# Changing an antibody Fv against a YqgE/AlgH family protein

The target was a YqgE/AlgH family protein from unclassified Betaproteobacteria: MKSSRRAALLALPVWFLAAAACAQGTSNTFFLVARPGMPDPNFRESVVLVTQDERGQATGVIINRPTDRSLAELLPSERFKSFTEPIFFGGPVAQQGLFAVFRAERLAGEAVTMLPGLYLALQPGTIDALINSPPPRIRFFSGYSGWAPGQLRGELERGDWLVVDADADTVFRKDTSKLWQDMVRRAGAIRADAGPAGQSRPRLTSSDR

The starting Fv, numbered sequentially along each chain, was: VH: QVQLQESGPGLVKPSETLSLTCTVSGFSLSNEWWHWVRQAPGKGLEWLGVIQYNGGTDYNTPFTSRLTISVDTSKNQFSLKLSSVTAADTAVYYCARQEFLDGLHWGQGTLVTVSS VL: EIVLTQSPDFQSVTPKEKVTITCRASQSVFFGLHWYQQKPDQSPKLLIKHFFQSVSGIPSRFSGSGSGTDFTLTINSLEAEDAATYYCQQSYNDPWTFGQGTKLEIK

Predicted complex (target, then binder):
């Protein structure tokens, strides 16, 4: 019998219209890469696109856990028929809700800025608008991931995660079946290439298995 | 044919722990979501929480300090424990099965009365 | 928390009538709205999933419609066996919530 992390408390609204607009350009966004032996079953072998605010609260989605259903298959109607890519499992918070990561030239609505031109839609009104007028690139997620203030820092200090620079092309990779292995290898190569001091990266150490 | 059967004591004393088990037959627990919902006599439905077959849980906020949902895949069962019960916890307790992004399929329900 | 408000709370109806029951969500639940029937002394039974989709084994007189925050369950030709309490439920966000219920009785 396993006890699970209390991820539901992390679903507390961390965003309001003024904060989302003011937070542009101050977000800290990266990939969290689960170490081998990750204790939380929700995150084993996961790569998570995460942004952290000034208070240490973090929000994101797992980007390498496709489900076997698309919106077109789940909701067979004219409105959804073009959305044929798999829905991804984004995390344990609101697991049956629908969220999206999408590209846009500028933010037009309620969304979290992840990277320049890359946004996370958590609000149902934004999801509805994206379906009615699809952006050039969109991926849908059931559930999302969240961390209370101090929680992610504790997990990093414990060595649960490797940290890798985030990029939009990786988020939209069609085949994610080897993404975790690639990111673990990338994190190890970056550490090895940093030289004796490792000056330019956070002090997260990959562990050998 | 999938069947869900709740079992456990029908009477629990105040301040004790309410403990129920849902036995699943005709289907494996794997790859799905398993819920507990309750209904006080003459009242509406109240969601208590969910467990995935891998042990991941989510609880309704008022119950986070008192509720534990667990799974035993070897017995094809999942369980509910609710500590420190009062008369307000008297209800019919339902277990329910959920497929991905689908509605609930309910067990028979079992009445639990909290009384001295 | 998302509040679901049903209307009416109670309705006395005649067989063969068309009956509508509404559910209003305090915020959008997108497609995560489901309808259940609960007959006296029975467990709830799933009638309509994703606000519009029929469920195998449910009579075709039951249908659902709506969008976003406003949803409707329709019984096109009521039968005596449809006397029950009807609940809407949202699965879009935590915690999952139910409407207060609509009780239908046969006149």
């Amino acid at each position: 019998m396993k006890s699970s992390r209390r991820a539901a408390l992390l679903a507390l609204p961390v965003w309001f219209l003024a904060a989302a607009a003011c937070a542009q350009g101050t977000s800290n966004t990266f990939f969290l890469v689960a170490r081998p032996g990750m204790p939380d079953p929700n995150f084993r072998e996961s790569v998570v696109l995460v942004t952290q605010d000034e208070r240490g609260q973090a929000t994101g989605v797992i980007i390498n856990r496709p489900t076997d259903r698309s919106l077109a298959e789940l909701l067979p109607s004219e409105r959804f028929k073009s959305f044929t890519e798999p829905i991804f499992f984004g995390g344990p918070v609101a697991q049956q809700g629908l969220f999206a990561v999408f590209r846009a030239e500028r933010l037009a609505g309620e969304a979290v800025t992840m990277l320049p031109g890359l946004y996370l839609a958590l609000q149902p009104g934004t999801i509805d608008a994206l379906i009615n007028s699809p952006p050039p690139r969109i991926r849908f997620f059931s559930g999302y991931s969240g961390w209370a203030p101090g929680q992610l820092r504790g997990e990093l200090e414990r060595g649960d995660w490797l940290v890798v620079d985030a990029d939009a092309d990786t988020v939209f990779r069609k085949d994610t079946s080897k993404l975790w292995q690639d990111m673990v290898r990338r994190a190890g190569a970056i550490r090895a290439d940093a030289g004796p001091a490792g000056q330019s990266r956070p002090r997260l150490t990959s562990s050998d298995r | 044919q999938v069947q869900l059967q709740e079992s456990g004591p029908g009477l629990v004393k105040p301040s004790e722990t309410l403990s129920l088990t849902c036995t699943v037959s005709g289907f494996s627990l794997s790859n799905e979501w398993w819920h507990w919902v309750r209904q006080a006599p003459g009242k509406g439905l109240e969601w208590l929480g969910v467990i995935q077959y891998n042990g991941g849980t989510d609880y309704n906020t008022p119950f986070t300090s008192r509720l534990t949902i667990s799974v035993d895949t070897s017995k094809n069962q999942f369980s509910l424990k609710l500590s420190s019960v009062t008369a307000a916890d008297t209800a019919v307790y339902y277990c329910a099965r959920q497929e991905f992004l689908d509605g609930l399929h309910w067990g028979q329900g079992t009445l639990v009365t909290v009384s001295s | 928390e998302i509040v679901l408000t049903q209307s009416p709370d109670f309705q006395s109806v005649t067989p063969k009538e068309k009956v509508t029951i509404t559910c209003r969500a305090s915020q959008s639940v997108f497609f995560g709205l489901h309808w259940y029937q609960q007959k006296p002394d029975q467990s709830p039974k799933l009638l309509i999933k994703h606000f519009f989709q029929s469920v195998s084994g449910i009579p075709s007189r039951f249908s659902g419609s709506g969008s976003g925050t406003d949803f409707t369950l329709t019984i096109n030709s009521l039968e005596a066996e449809d006397a029950a309490t009807y609940y809407c439920q949202q699965s879009y966000n935590d915690p999952w919530t139910f409407g207060q219920g609509t009780k239908l009785e046969i006149k």

Every structure and binding effect described here was predicted by computation, not measured.

## Heavy T57I + light Y92F

Heavy Thr57 in CDR-H2 only grazed target Ser4. Light Tyr92 in CDR-L3 lay against target Gly97, Leu98 and Pro124 and hydrogen-bonded to the Leu98 backbone. The pair was worth a look because it greatly impaired predicted binding. No reliable pose emerged. Phenylalanine lacks tyrosine's hydroxyl, so a lost hydrogen bond was a plausible cause, though the heavy change may have contributed.

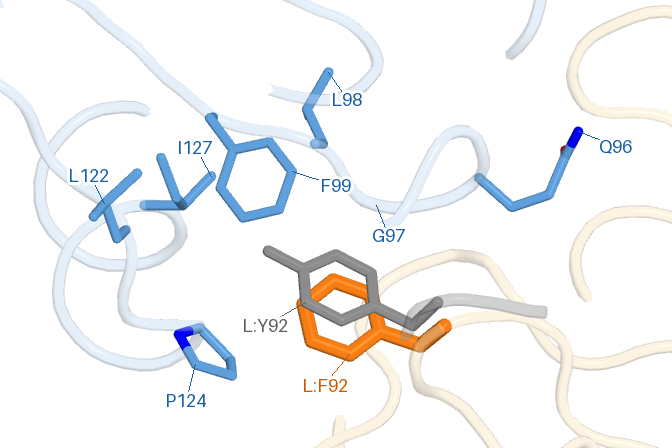
Light Y92F near target Gly97, Leu98 and Pro124, with the old side chain gray, the new one orange and target residues blue. Throughout, dashed lines are the polar contacts of just the one model drawn; only those that persist from model to model count as bonds in the text.

## Heavy L101I

Heavy Leu101 in CDR-H3 rested on target Leu74 and Gln96, and its backbone hydrogen-bonded to Gln96. Judged against the running best, this variant's predicted hold was far looser. Its placement was uncertain. Isoleucine is as large as leucine but branches nearer the backbone, suggesting that shape mattered here beyond hydrophobicity.

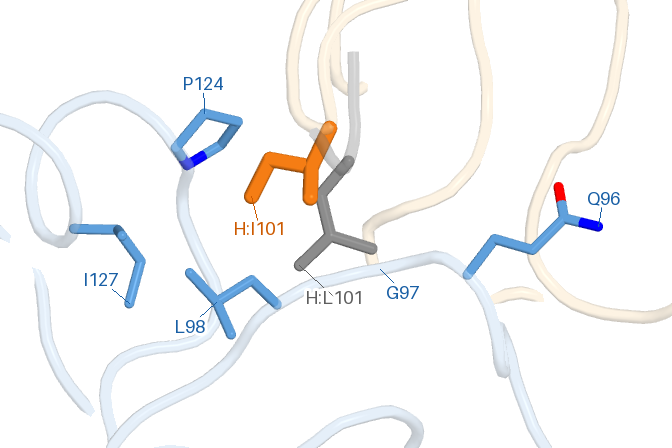
Heavy L101I, with the old binder laid onto the new pose, near target Gln96, Gly97 and Leu98.

## Heavy N54G + heavy T57V

In CDR-H2, heavy Asn54 brushed target Pro41, and heavy Thr57 brushed target Ser4. For this variant, computed affinity declined. There was no dependable pose, and such faint contacts did not explain the loss, although glycine may have loosened the loop.

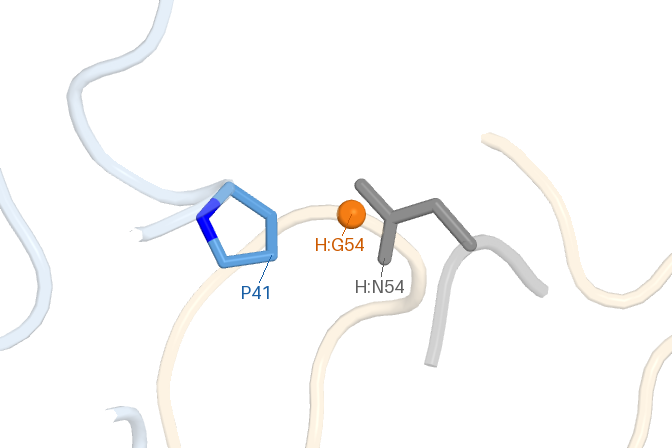
Heavy N54G beside target Pro41.

## Heavy N54G + light D94N

Heavy Asn54 lay at the edge of target Pro41, while light Asp94 in CDR-L3 touched target Ala94 and hydrogen-bonded to its backbone. The variant was predicted to be a far worse binder than the running best. It could not be placed with confidence. Removing aspartate's charge may have weakened that hydrogen bond, but the glycine was also a suspect.

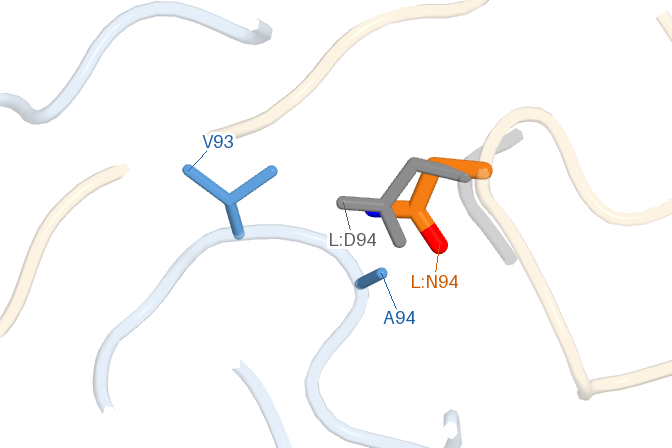
Light D94N beside target Val93 and Ala94.

## Light F30L + light F51Y

Light Phe30 in CDR-L1 covered a largely hydrophobic patch of target Phe80, Leu98, Ile127, Asp128 and Ile131. Light Phe51 in CDR-L2 had no lasting contact. Following these changes, the complex showed improved predicted binding, and the variant became the running best.

The pose shifted. Light Leu30 retained target Leu98, Ile127 and Asp128, light Tyr51 grazed target Arg79, and light Phe31 reached target Leu71. A smaller hydrophobic side chain may have let the loop settle better, but neither change was tested alone.

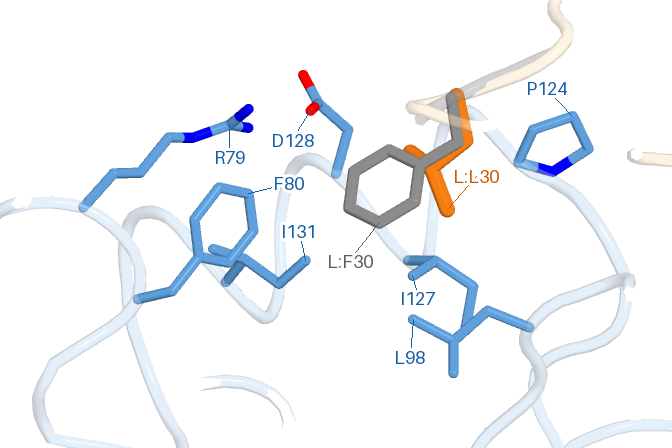
Light F30L among target Phe80, Leu98, Ile127, Asp128 and Ile131.

## Heavy F100M + light H50Y

Heavy Phe100 in CDR-H3 nestled among target Thr67, Arg69, Leu74, Ile87 and Ser142, and light His50 in CDR-L2 met target Leu75. In this variant, the modelled bond with the target was weaker than in the running best.

In a shifted pose, heavy Met100 lacked the Arg69 and Leu74 contacts, while light Tyr50 still met Leu75. Heavy Glu99 gained a salt bridge with target Arg69, but light Phe31 and Phe52 left target Leu71 and Leu75, respectively. Flexible methionine may have filled the site less well than a flat ring, though the bulkier tyrosine could also have moved the binder.

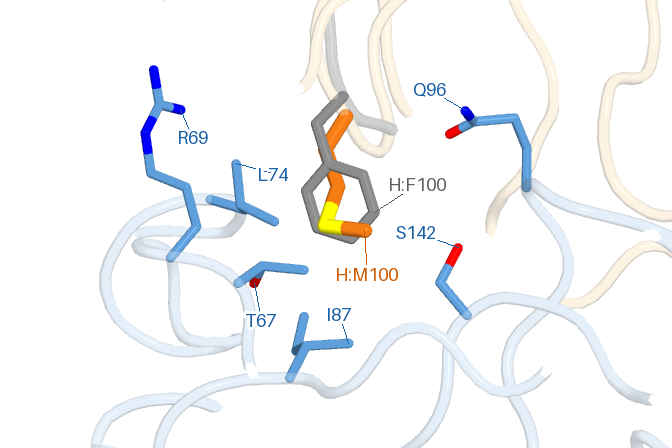
Heavy F100M among target Thr67, Arg69, Leu74, Ile87 and Ser142.

## Heavy W33E + light N93L

Heavy Trp33 in CDR-H1 hydrogen-bonded to target Gln95, and light Asn93 in CDR-L3 skimmed target Ala94. These changes merited attention because they impaired predicted binding. Heavy Glu33 bonded to target Gln96 instead, and the heavy Leu101 backbone lost its bond to that residue. Light Leu93 remained marginal. The new polar contact perhaps failed to compensate for that loss and the missing ring.

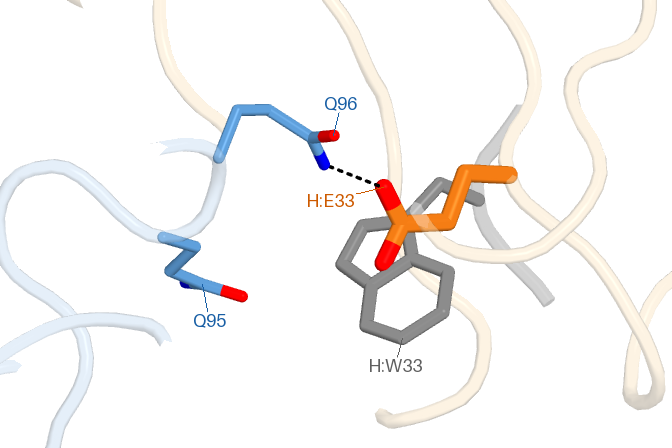
Heavy W33E beside target Gln95 and Gln96.

## Light D94M

Light Asp94 hydrogen-bonded to the backbone of target Ala94. Compared with the running best, this variant's computed hold was looser. Light Met94 made no persistent contact. As a lone change, it suggested that aspartate's hydrogen bond was useful and that a nonpolar side chain could not replace it.

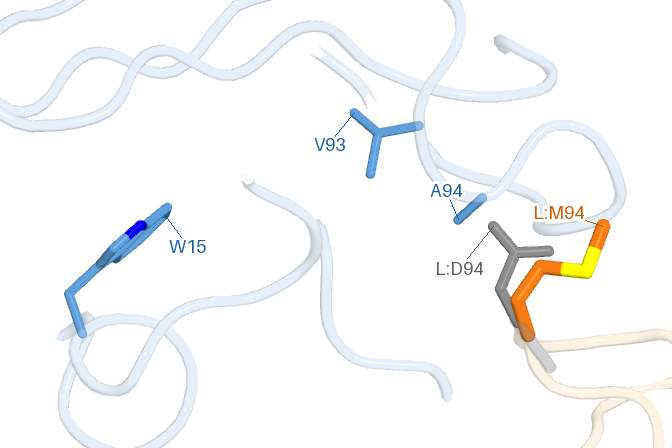
Light D94M near target Trp15, Val93 and Ala94.

## Heavy Q52Y

Heavy Gln52 in CDR-H2 made only glancing contact with target Asn42 and Gln95. Predicted affinity improved, and this variant became the running best.

Heavy Tyr52 packed against Gln95 in a target loop. Heavy Trp33 traded its Gln95 hydrogen bond for packing against target Gln96, and light Phe31 and His50 reached target Leu74. Heavy Phe100 left Leu74, and heavy Leu101 lost its backbone bond to Gln96. The broad ring probably offered a better packing surface, and neither lost hydrogen bond appeared essential.

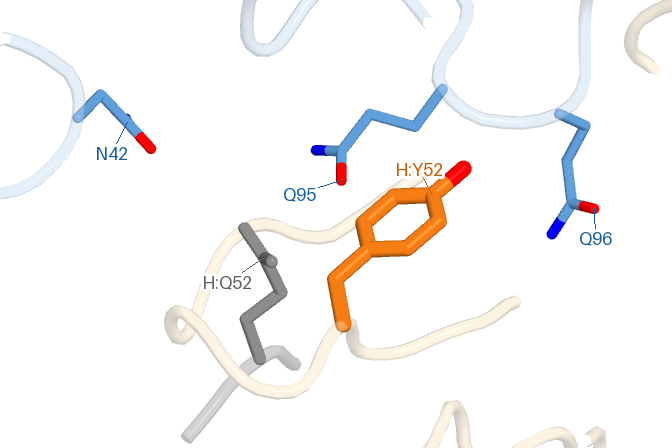
Heavy Q52Y near target Asn42, Gln95 and Gln96.

## Heavy F100M + light F31L

Heavy Phe100 contacted target Thr67, Arg69, Ile87 and Ser142. Light Phe31 in CDR-L1 sat among target Leu71, Leu74, Leu75 and Leu98. The variant was modelled as a much worse binder than the running best. No trustworthy pose was found. Removing both rings probably left their sites underfilled. Both variants carrying heavy Met100 lost ground, but neither isolated it.

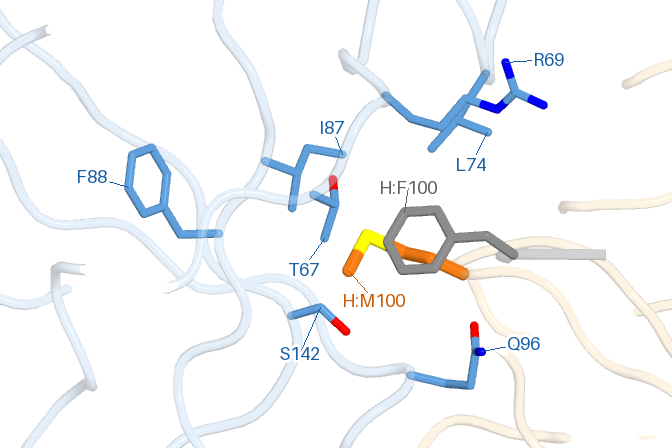
Heavy F100M near target Thr67, Arg69, Ile87 and Ser142.

## Heavy L101Y + light L30Y

Heavy Leu101 lay against target Leu74 and Gln96, and light Leu30 against target Leu98, Ile127 and Asp128. After these changes, the complex showed severely impaired predicted binding. Its geometry was unresolved, but tyrosine's bulk and hydroxyl may have been hard to accommodate at either site.

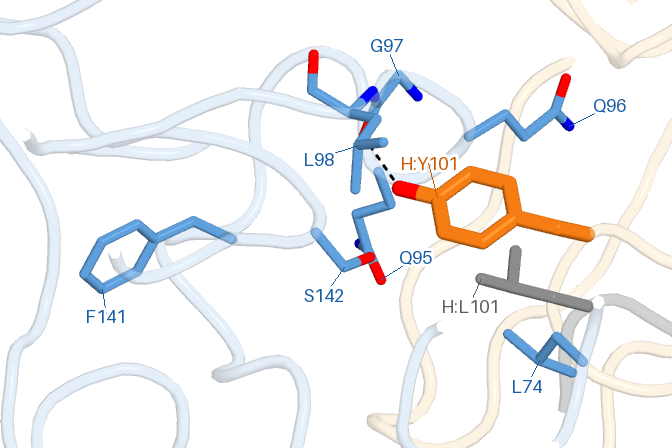
Heavy L101Y near target Leu74, Gln96 and Leu98.

## Light L30N + light F31L

Light Leu30 touched target Leu98, Ile127 and Asp128, while light Phe31 occupied the neighbouring leucine cluster. In this variant, the bond with the target was predicted to be far weaker than in the running best. New contacts could not be assigned reliably. A polar asparagine beside a smaller leucine probably covered this greasy surface poorly.

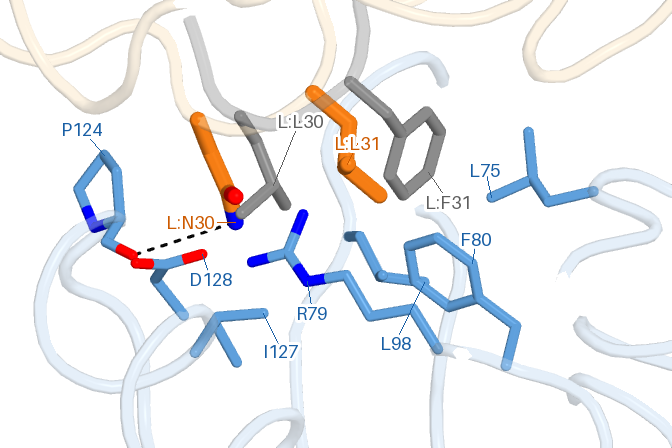
Light L30N + light F31L near target Leu75, Leu98, Ile127 and Asp128.

## Heavy G56N + light W96I

Heavy Gly56 in CDR-H2 had no stable contact, and light Trp96 in CDR-L3 leaned on target Gln96. The pair was worth a look because it improved predicted binding, becoming the running best.

Heavy Asn56 packed against target Arg6 and hydrogen-bonded to target Asn42. Light Ile96 only grazed Gln96, while light Tyr92 regained packing against target Leu98. An amide can make polar contacts beyond glycine's reach, and the smaller isoleucine may have let CDR-L3 settle. Either could have explained the gain.

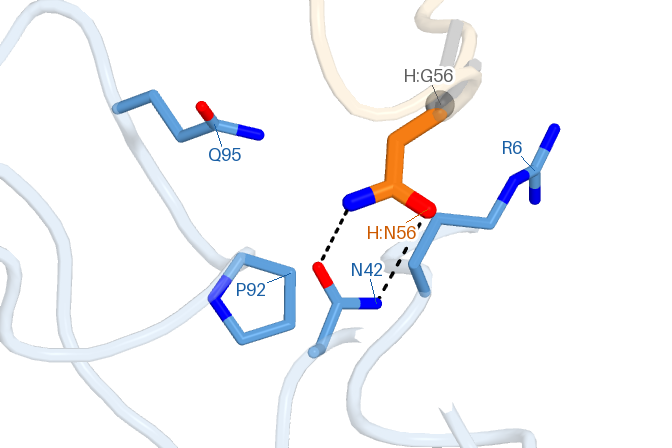
Heavy G56N near target Arg6, Asn42, Pro92 and Gln95.

## Heavy N31K

Heavy Asn31 in CDR-H1 did not consistently touch the target. Judged against the running best, the predicted hold was neither appreciably firmer nor looser, and the change was not kept. Heavy Lys31 also found no partner, which probably explained why its length and charge mattered little.

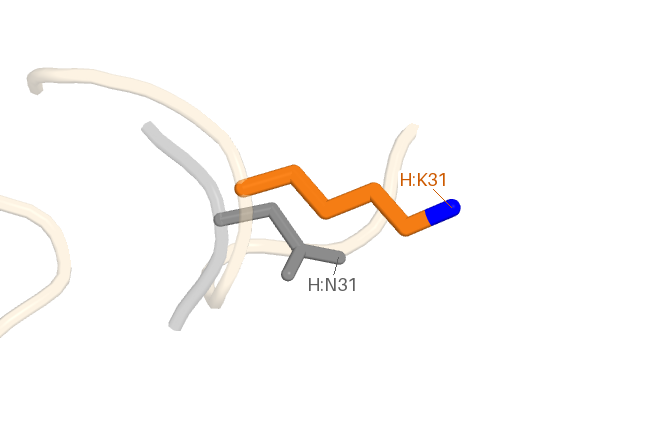
Heavy N31K, with no target residue close enough to be drawn.

## The final design and what the target favored

The overall best carried heavy Q52Y + heavy G56N + light F30L + light F51Y + light W96I. Its interface was modelled confidently, and its predicted binding was far better than that of the starting Fv.

Its sequence was: VH: QVQLQESGPGLVKPSETLSLTCTVSGFSLSNEWWHWVRQAPGKGLEWLGVIYYNGNTDYNTPFTSRLTISVDTSKNQFSLKLSSVTAADTAVYYCARQEFLDGLHWGQGTLVTVSS VL: EIVLTQSPDFQSVTPKEKVTITCRASQSVLFGLHWYQQKPDQSPKLLIKHYFQSVSGIPSRFSGSGSGTDFTLTINSLEAEDAATYYCQQSYNDPITFGQGTKLEIK

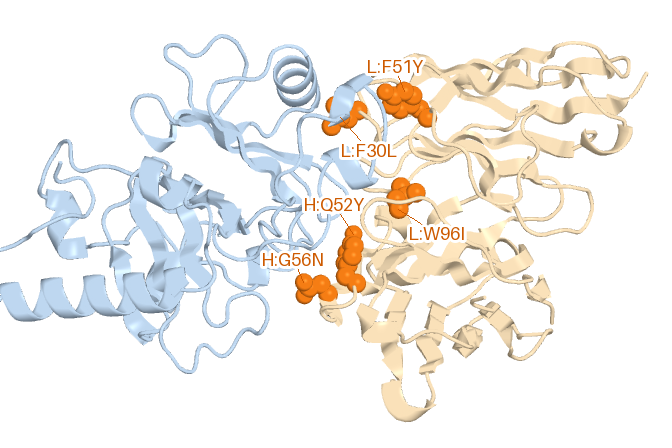
The final complex, with the target pale blue, the binder pale orange and side chains that differ from the start as orange spheres.

The predictions favored closely fitting hydrophobic side chains: light Phe31 in the target's leucine cluster, light Leu30 against target Leu98 and Ile127, heavy Phe100 beside target Ile87, and heavy Leu101 on target Leu74. Along the target's Gln95 to Leu98 stretch, they favored rings at heavy Trp33, heavy Tyr52 and light Tyr92, with hydrogen bonds from heavy Gln98 and light Tyr92. Polar heavy Asn54, Asn56 and Thr57 engaged target Asn42 and Arg6.

The clearest things to avoid, each tested alone, were isoleucine at heavy 101 and methionine at light 94, although light Asp94 was not among the final contacts. With less certainty, since the changes came in pairs, the predictions also disfavored removing the rings at heavy 33, heavy 100 or light 31, losing the light Tyr92 hydroxyl, placing glycine at heavy 54, and putting asparagine or tyrosine at light 30.